# Substitutions in a nanobody against a bacterial zinc transporter

A serine on one helix of the target, a bacterial zinc transporter, offered its hydroxyl group beside a row of alanines bordered by charged and polar residues. This surface was the site for a 116-residue nanobody. All structures and binding outcomes described here were computed, and none was measured.

Target sequence: MSEKSTIEKLQILLPHWVEHNNNHEAEFSKWAEAAGQAGEKSLAELLNKAVASMAATDAILKEALKLVGGPGKEHHHHHHHGHDHDHDHHHN

Starting nanobody: EVQLVESGGGLVQPGRSLTLSCAASGFTVSTNSMGWYRQAPGKQRELVAAIHGGGSYYADSVKGRFTISRDNAKNSIYLQMNSLRPEDTALYYCAAHILSEGETYWGQGTQVTVSS

Predicted structure:
Amino acid sequence: MSEKSTIEKLQILLPHWVEHNNNHEAEFSKWAEAAGQAGEKSLAELLNKAVASMAATDAILKEALKLVGGPGKEHHHHHHHGHDHDHDHHHN
Amino acid sequence: EVQLVESGGGLVQPGRSLTLSCAASGFTVSTNSMGWYRQAPGKQRELVAAIHGGGSYYADSVKGRFTISRDNAKNSIYLQMNSLRPEDTALYYCAAHILSEGETYWGQGTQVTVSS
């Protein structure tokens, strides 16, 4: 029976968590811009602060990834099939 | 090619001020997240301040003393460091988080030493 160790699991999870955070950052950034255009300056500032905070969190998570030895050895897990939602020329 | 070049480090006495600069090329600072990080000998690199758009975020240890800012015309960010303390002694790095790539780029760092 072959189960992944905690370290092996984190090697897979950490890159995914950073990617998920980056998607939220892009969305928050879009809505910060929209809020500013609607005259809601304080709301835009808070949304932008959230983006800045998440980018700093991403940097910390990338340091954690270095400590566990880098990203896991995953073979392609976009199984056409389950459509894991990646495209070859876009960021996620 | 993404490049980040820090400058402005030096030796200063406690209580004095110093301004760090980071000139960016290969991307636009105004549309991405930028930050200052520092690493003291024997310690992990830690966040100092981050900026995105009109929002900024600071480590508790520097709140009220340090200010991050951006000059879009010069494609640069700055760190104004006031009331410097010996514990602020570190190698200071500029970092860019490029949203479209999900990647973080680092400069080579500029040394700040706070000592009598």

Residues are numbered sequentially along each chain, without an antibody numbering scheme. In the starting model, that serine, Ser29, was hydrogen-bonded to His52 in the binder's second complementarity-determining region (CDR2). The binder's framework residues Tyr37 and Leu47 rested on target Ala59 and Ala56, respectively. Each candidate carried one substitution in the current lead, initially the starting nanobody.

1. H97W replaced a CDR3 histidine that hydrogen-bonded to target Asn22 and Glu25 and lay against Ala55 and Asp58. The candidate was predicted to bind more weakly than the current lead. It could not be placed reliably, but the larger indole probably could not reproduce the histidine's polar contacts.

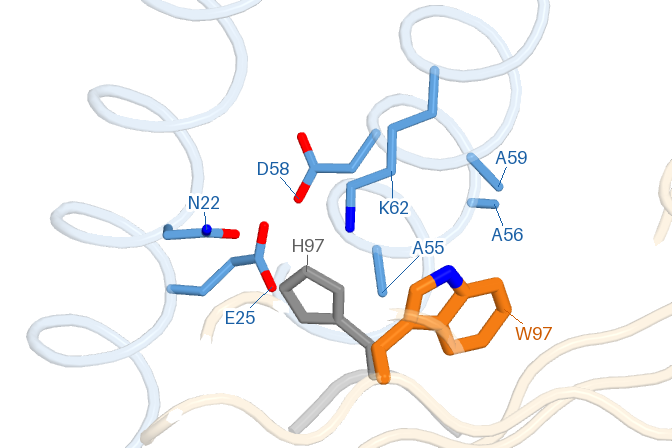
H97W is shown near target Asn22, Glu25, Ala55 and Asp58, with the old side chain gray, the new one orange and target residues blue. The close-ups each come from a single predicted structure, whose polar contacts are dashed; the text goes by what most predictions agree on, which may be fewer bonds.

2. I51Y changed a CDR2 isoleucine that only grazed target Ala52. The computed result was a large regression from the current lead. No dependable complex emerged, and so slight a contact does not explain the loss. This position usually faces into the nanobody, so tyrosine may have disturbed the loop's support.

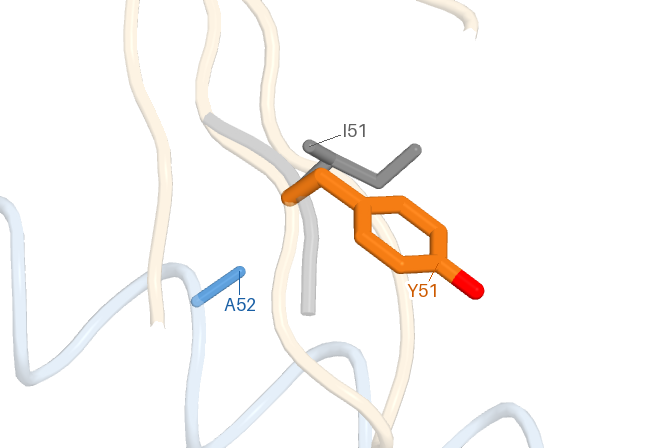
I51Y is laid onto the earlier design's pose beside target Ala52.

3. G55T added a branched side chain where CDR2 brushed target Glu45, Asn48, Lys49 and Ala52. Predicted affinity decreased relative to the current lead. The binding geometry was uncertain, but the turn may have needed glycine's small size or backbone freedom.

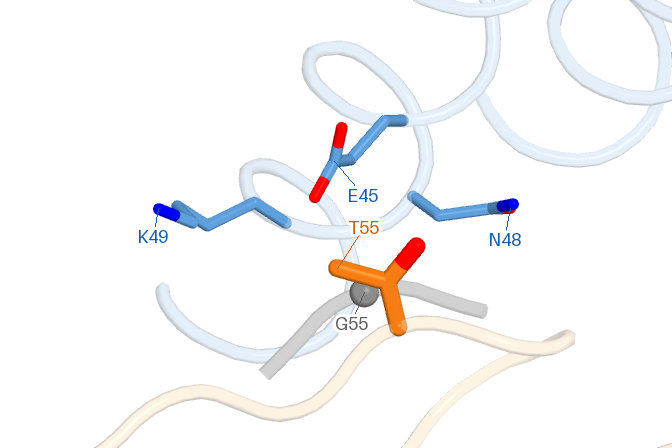
G55T is shown with target Glu45, Asn48 and Lys49.

4. G102K replaced a CDR3 glycine whose backbone hydrogen-bonded to target Lys62. Modelled with the target, the candidate seemed about as good a binder as the current lead, which was retained. The lysine lay against target Glu19 and Asn22 and formed a salt bridge with Glu19. Hydrogen bonds from binder His97 to target Glu25 and from the binder's Leu99 backbone to target Asn22 disappeared, perhaps cancelling the gain.

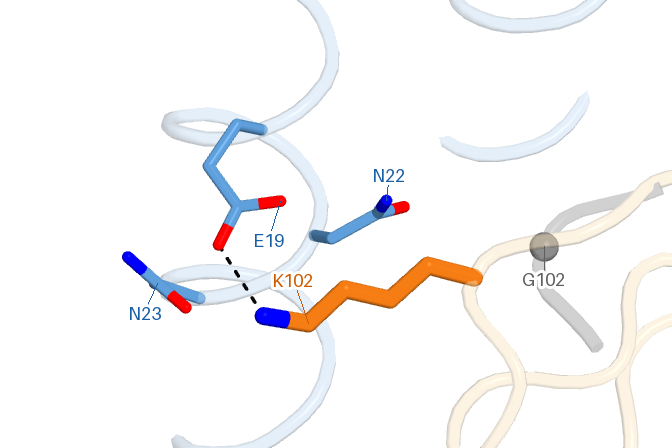
G102K is shown with target Glu19, Asn22 and Asn23.

5. H52F replaced the histidine that hydrogen-bonded to target Ser29 and nestled against Asn48, Val51 and Ala52. The substitution greatly hurt predicted binding. No trustworthy arrangement was found, plausibly because phenylalanine is larger and cannot make the hydrogen bond.

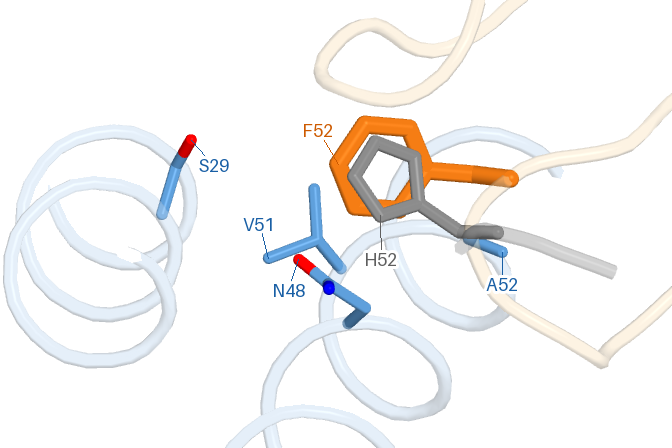
H52F is shown with target Ser29, Asn48, Val51 and Ala52.

6. H52Y put tyrosine in place of the same histidine, the partner of target Ser29. With this substitution, the nanobody was expected to be a far looser partner than the current lead. Its placement was unresolved. Tyrosine can form hydrogen bonds, but its hydroxyl probably reached too far for this space.

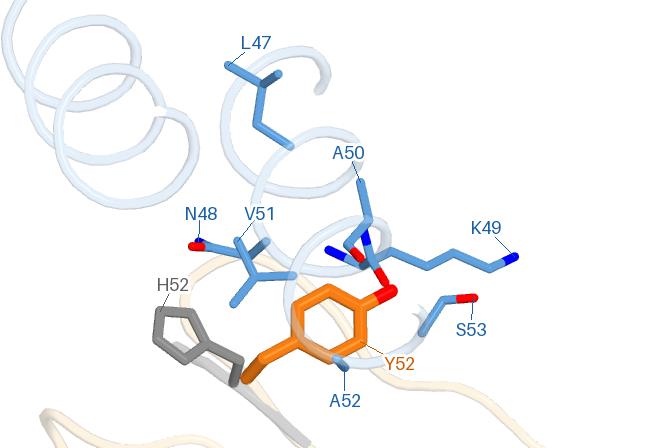
H52Y is laid onto the earlier design's pose beside target residues Leu47 through Ser53.

7. G53Q altered a CDR2 glycine in light contact with target Asn48. Against the current lead, the candidate was predicted to bind far more weakly. It gave no reliable complex, and glutamine may have crowded the helix or strained the loop next to binder His52.

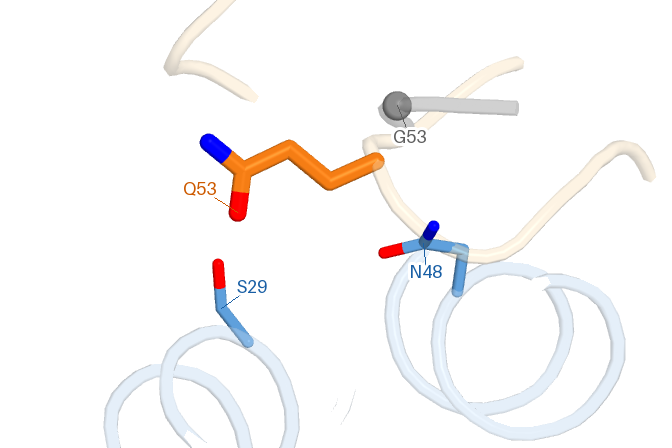
G53Q is laid onto the earlier design's pose near target Ser29 and Asn48.

8. L99S shortened a CDR3 leucine that rested on target Glu25 and hydrogen-bonded through its backbone to Asn22. The prediction was essentially no change, and the current lead stayed. Serine made no persistent target contact. Binder Tyr37 gained packing against target Ala56, while binder His52 lost its packing against target Ser29. The leucine side chain apparently contributed little on balance.

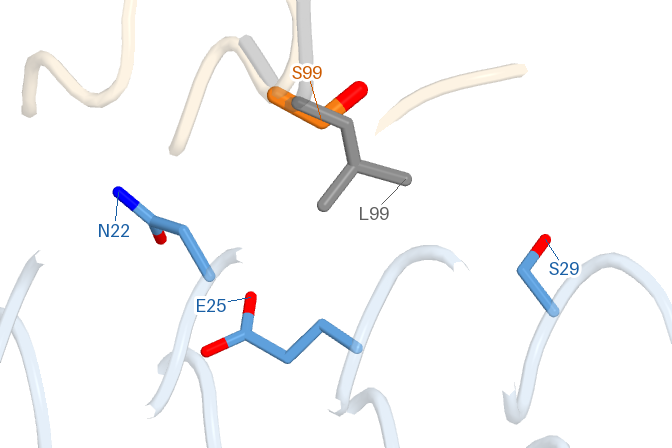
L99S is shown with target Asn22, Glu25 and Ser29.

9. T104E replaced a CDR3 threonine hydrogen-bonded to target Lys62. Computed affinity roughly matched that of the current lead, so threonine was kept. Glutamate lay against that lysine and formed a salt bridge, but the binder shifted, losing its His97 hydrogen bond to target Glu25 and its Leu99 backbone bond to target Asn22. The new charge pair may only have offset those losses.

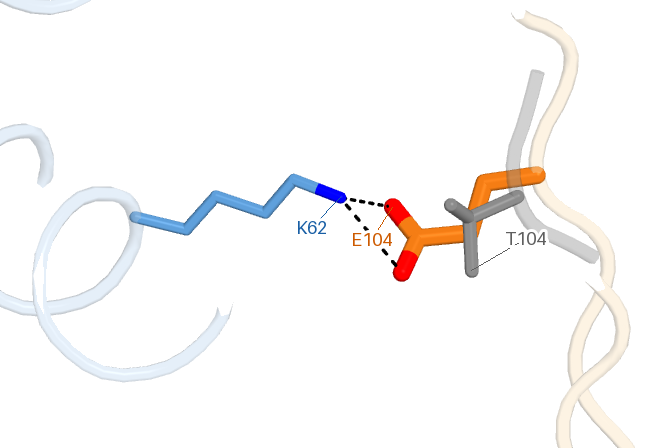
T104E is shown beside target Lys62, with the old binder laid onto the new pose.

10. G54N changed a CDR2 glycine that skimmed target Glu45 and Asn48. In the modelled complex, the candidate appeared to be a stronger binder, and it became the current lead. Asparagine settled against target Glu45 and hydrogen-bonded to Asn48. Its short amide probably suited this polar edge of the site, turning a loose approach into a specific contact.

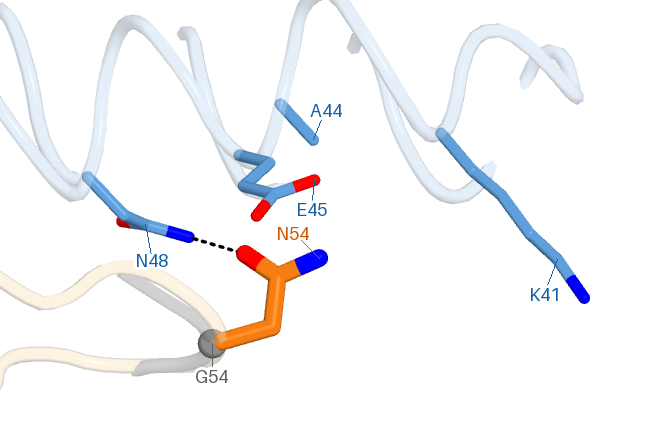
G54N is shown with target Lys41, Ala44, Glu45 and Asn48.

11. H52Y, now combined with binder Asn54, again replaced the histidine contacting target Ser29, Asn48, Val51 and Ala52. It severely hurt predicted binding relative to the current lead. Once more no convincing placement emerged, suggesting that the nearby asparagine could not compensate for an ill-fitting ring.

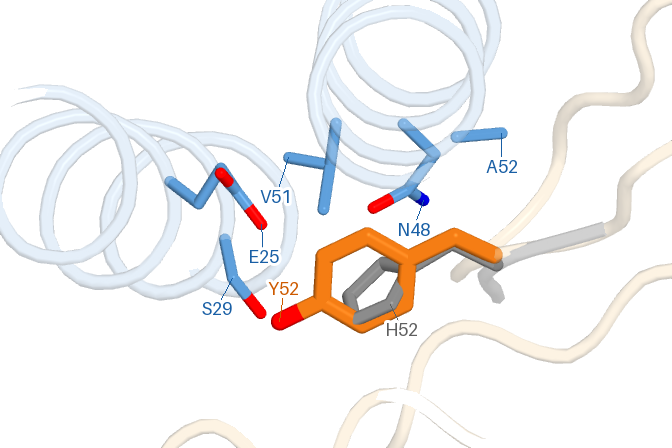
H52Y is laid onto the earlier design's pose near target Glu25, Ser29, Asn48, Val51 and Ala52.

12. S33V replaced a CDR1 serine that scarcely reached target Val51 and Ala55. With valine there, the nanobody was expected to be a tighter partner, and it became the current lead. Valine packed against target Ala52 and Ala55, probably covering their methyl groups better than a hydroxyl could. Binder Asn54 gained a hydrogen bond to the backbone of target Glu45, although binder His52 lost its packing with target Ala52 and binder Leu99 its backbone bond to target Asn22.

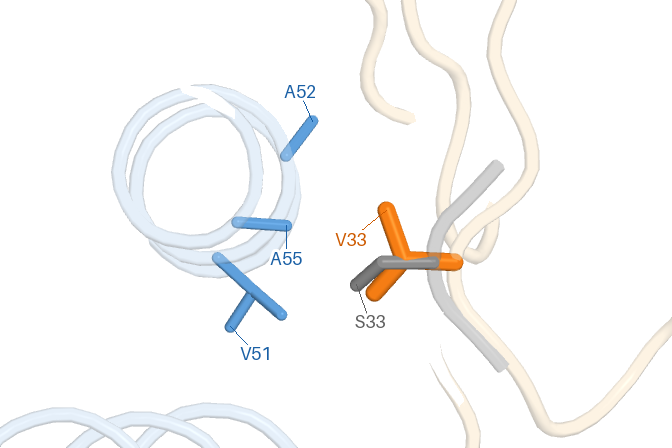
S33V is shown with target Val51, Ala52 and Ala55.

13. V33Y enlarged the residue now seated on target Ala52 and Ala55. The candidate was predicted to bind much more weakly than the current lead. Its contacts could not be assigned with confidence, but a space that accommodated valine was probably too shallow for tyrosine.

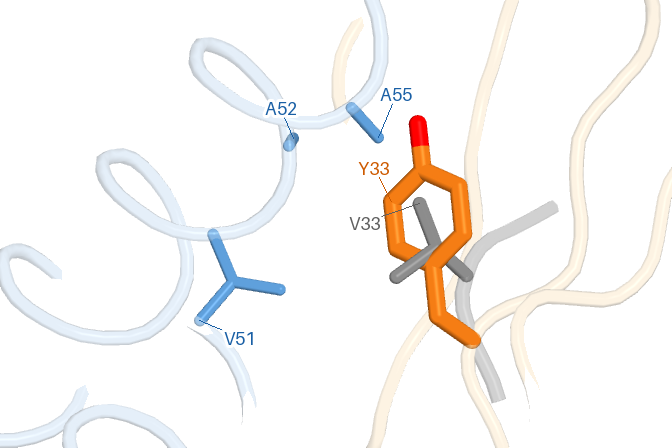
V33Y is shown with target Val51, Ala52 and Ala55.

14. Y57I exchanged a CDR2 tyrosine lying against target Lys49 and Ser53. The computed result was an improvement, and the candidate became the current lead. Isoleucine kept both contacts and added target Ala52, suggesting that a compact aliphatic group fitted the helix better. Binder Asn54 gained a hydrogen bond to the backbone of target Lys41, while binder Ala50 lost its packing with target Ala52 and binder Gly102 its backbone bond to target Lys62.

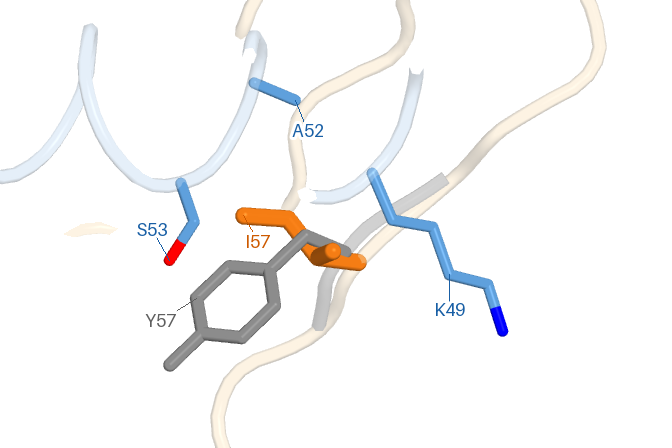
Y57I is shown with target Lys49, Ala52 and Ser53.

15. E103D shortened a CDR3 glutamate in marginal contact with target Lys62. Predicted affinity was about level with that of the current lead, and the substitution was not carried forward. Aspartate touched and hydrogen-bonded to target His85, binder Leu99 reached target Val51, and binder Gly102 regained its backbone bond to target Lys62. The target's histidine-rich tail, which includes His85, may be too mobile to reward a contact.

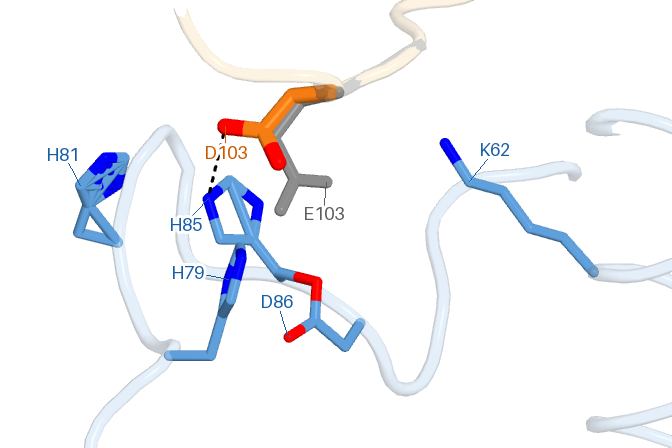
E103D is shown with target Lys62, His79, His81, His85 and Asp86, with the old binder laid onto the new pose.

16. G55F placed an aromatic ring where glycine lightly met target Glu45, Asn48 and Lys49. Modelled with the target, the candidate seemed a far weaker binder than the current lead. No well-defined complex resulted. As with threonine, crowding or a distorted turn was a plausible cause.

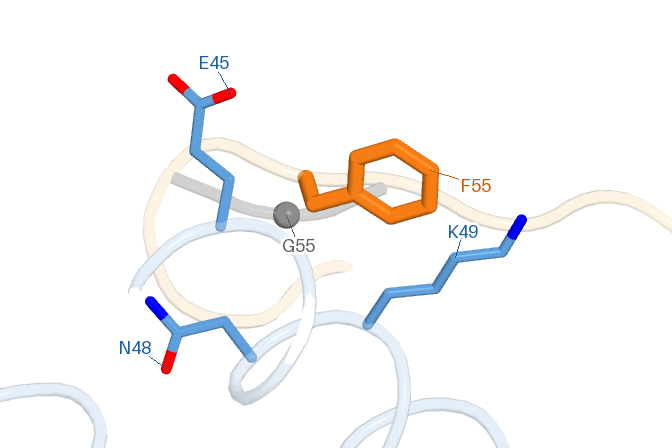
G55F is shown with target Glu45, Asn48 and Lys49.

The best design was candidate 14, which combined S33V, G54N and Y57I. It was predicted to bind far better than the starting nanobody, and its interface was modelled with confidence.

Final nanobody: EVQLVESGGGLVQPGRSLTLSCAASGFTVSTNVMGWYRQAPGKQRELVAAIHGNGSIYADSVKGRFTISRDNAKNSIYLQMNSLRPEDTALYYCAAHILSEGETYWGQGTQVTVSS

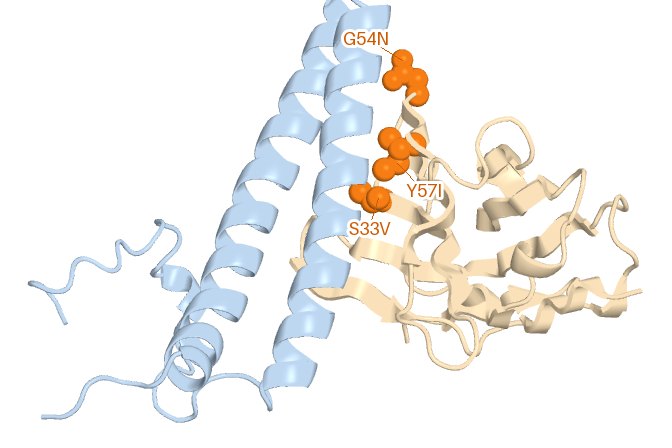
The whole final complex is shown with the target pale blue, the binder pale orange and the side chains that differ from the start as orange spheres.

For this target, the predictions favored compact hydrophobic side chains over the alanine-rich helix: binder Val33 on target Ala52 and Ala55, and binder Ile57 on target Lys49, Ala52 and Ser53. The binder's framework residues Tyr37, Leu47 and Trp106 extended this cover to target Ala56 and Ala59, although they were never varied. Around that patch, the predictions favored well-placed polar groups: binder His52 for target Ser29, binder His97 for target Asn22 and Glu25, and binder Asn54 for target Asn48 and the backbone of Lys41 and Glu45.

They also favored keeping Ile51, Gly53 and Gly55 in the binder, and avoiding large aromatic replacements at its positions 33, 51, 52, 55 and 97. Binder positions 99, 102, 103 and 104 tolerated the substitutions tried, but new salt bridges that came at the cost of existing hydrogen bonds brought no predicted gain.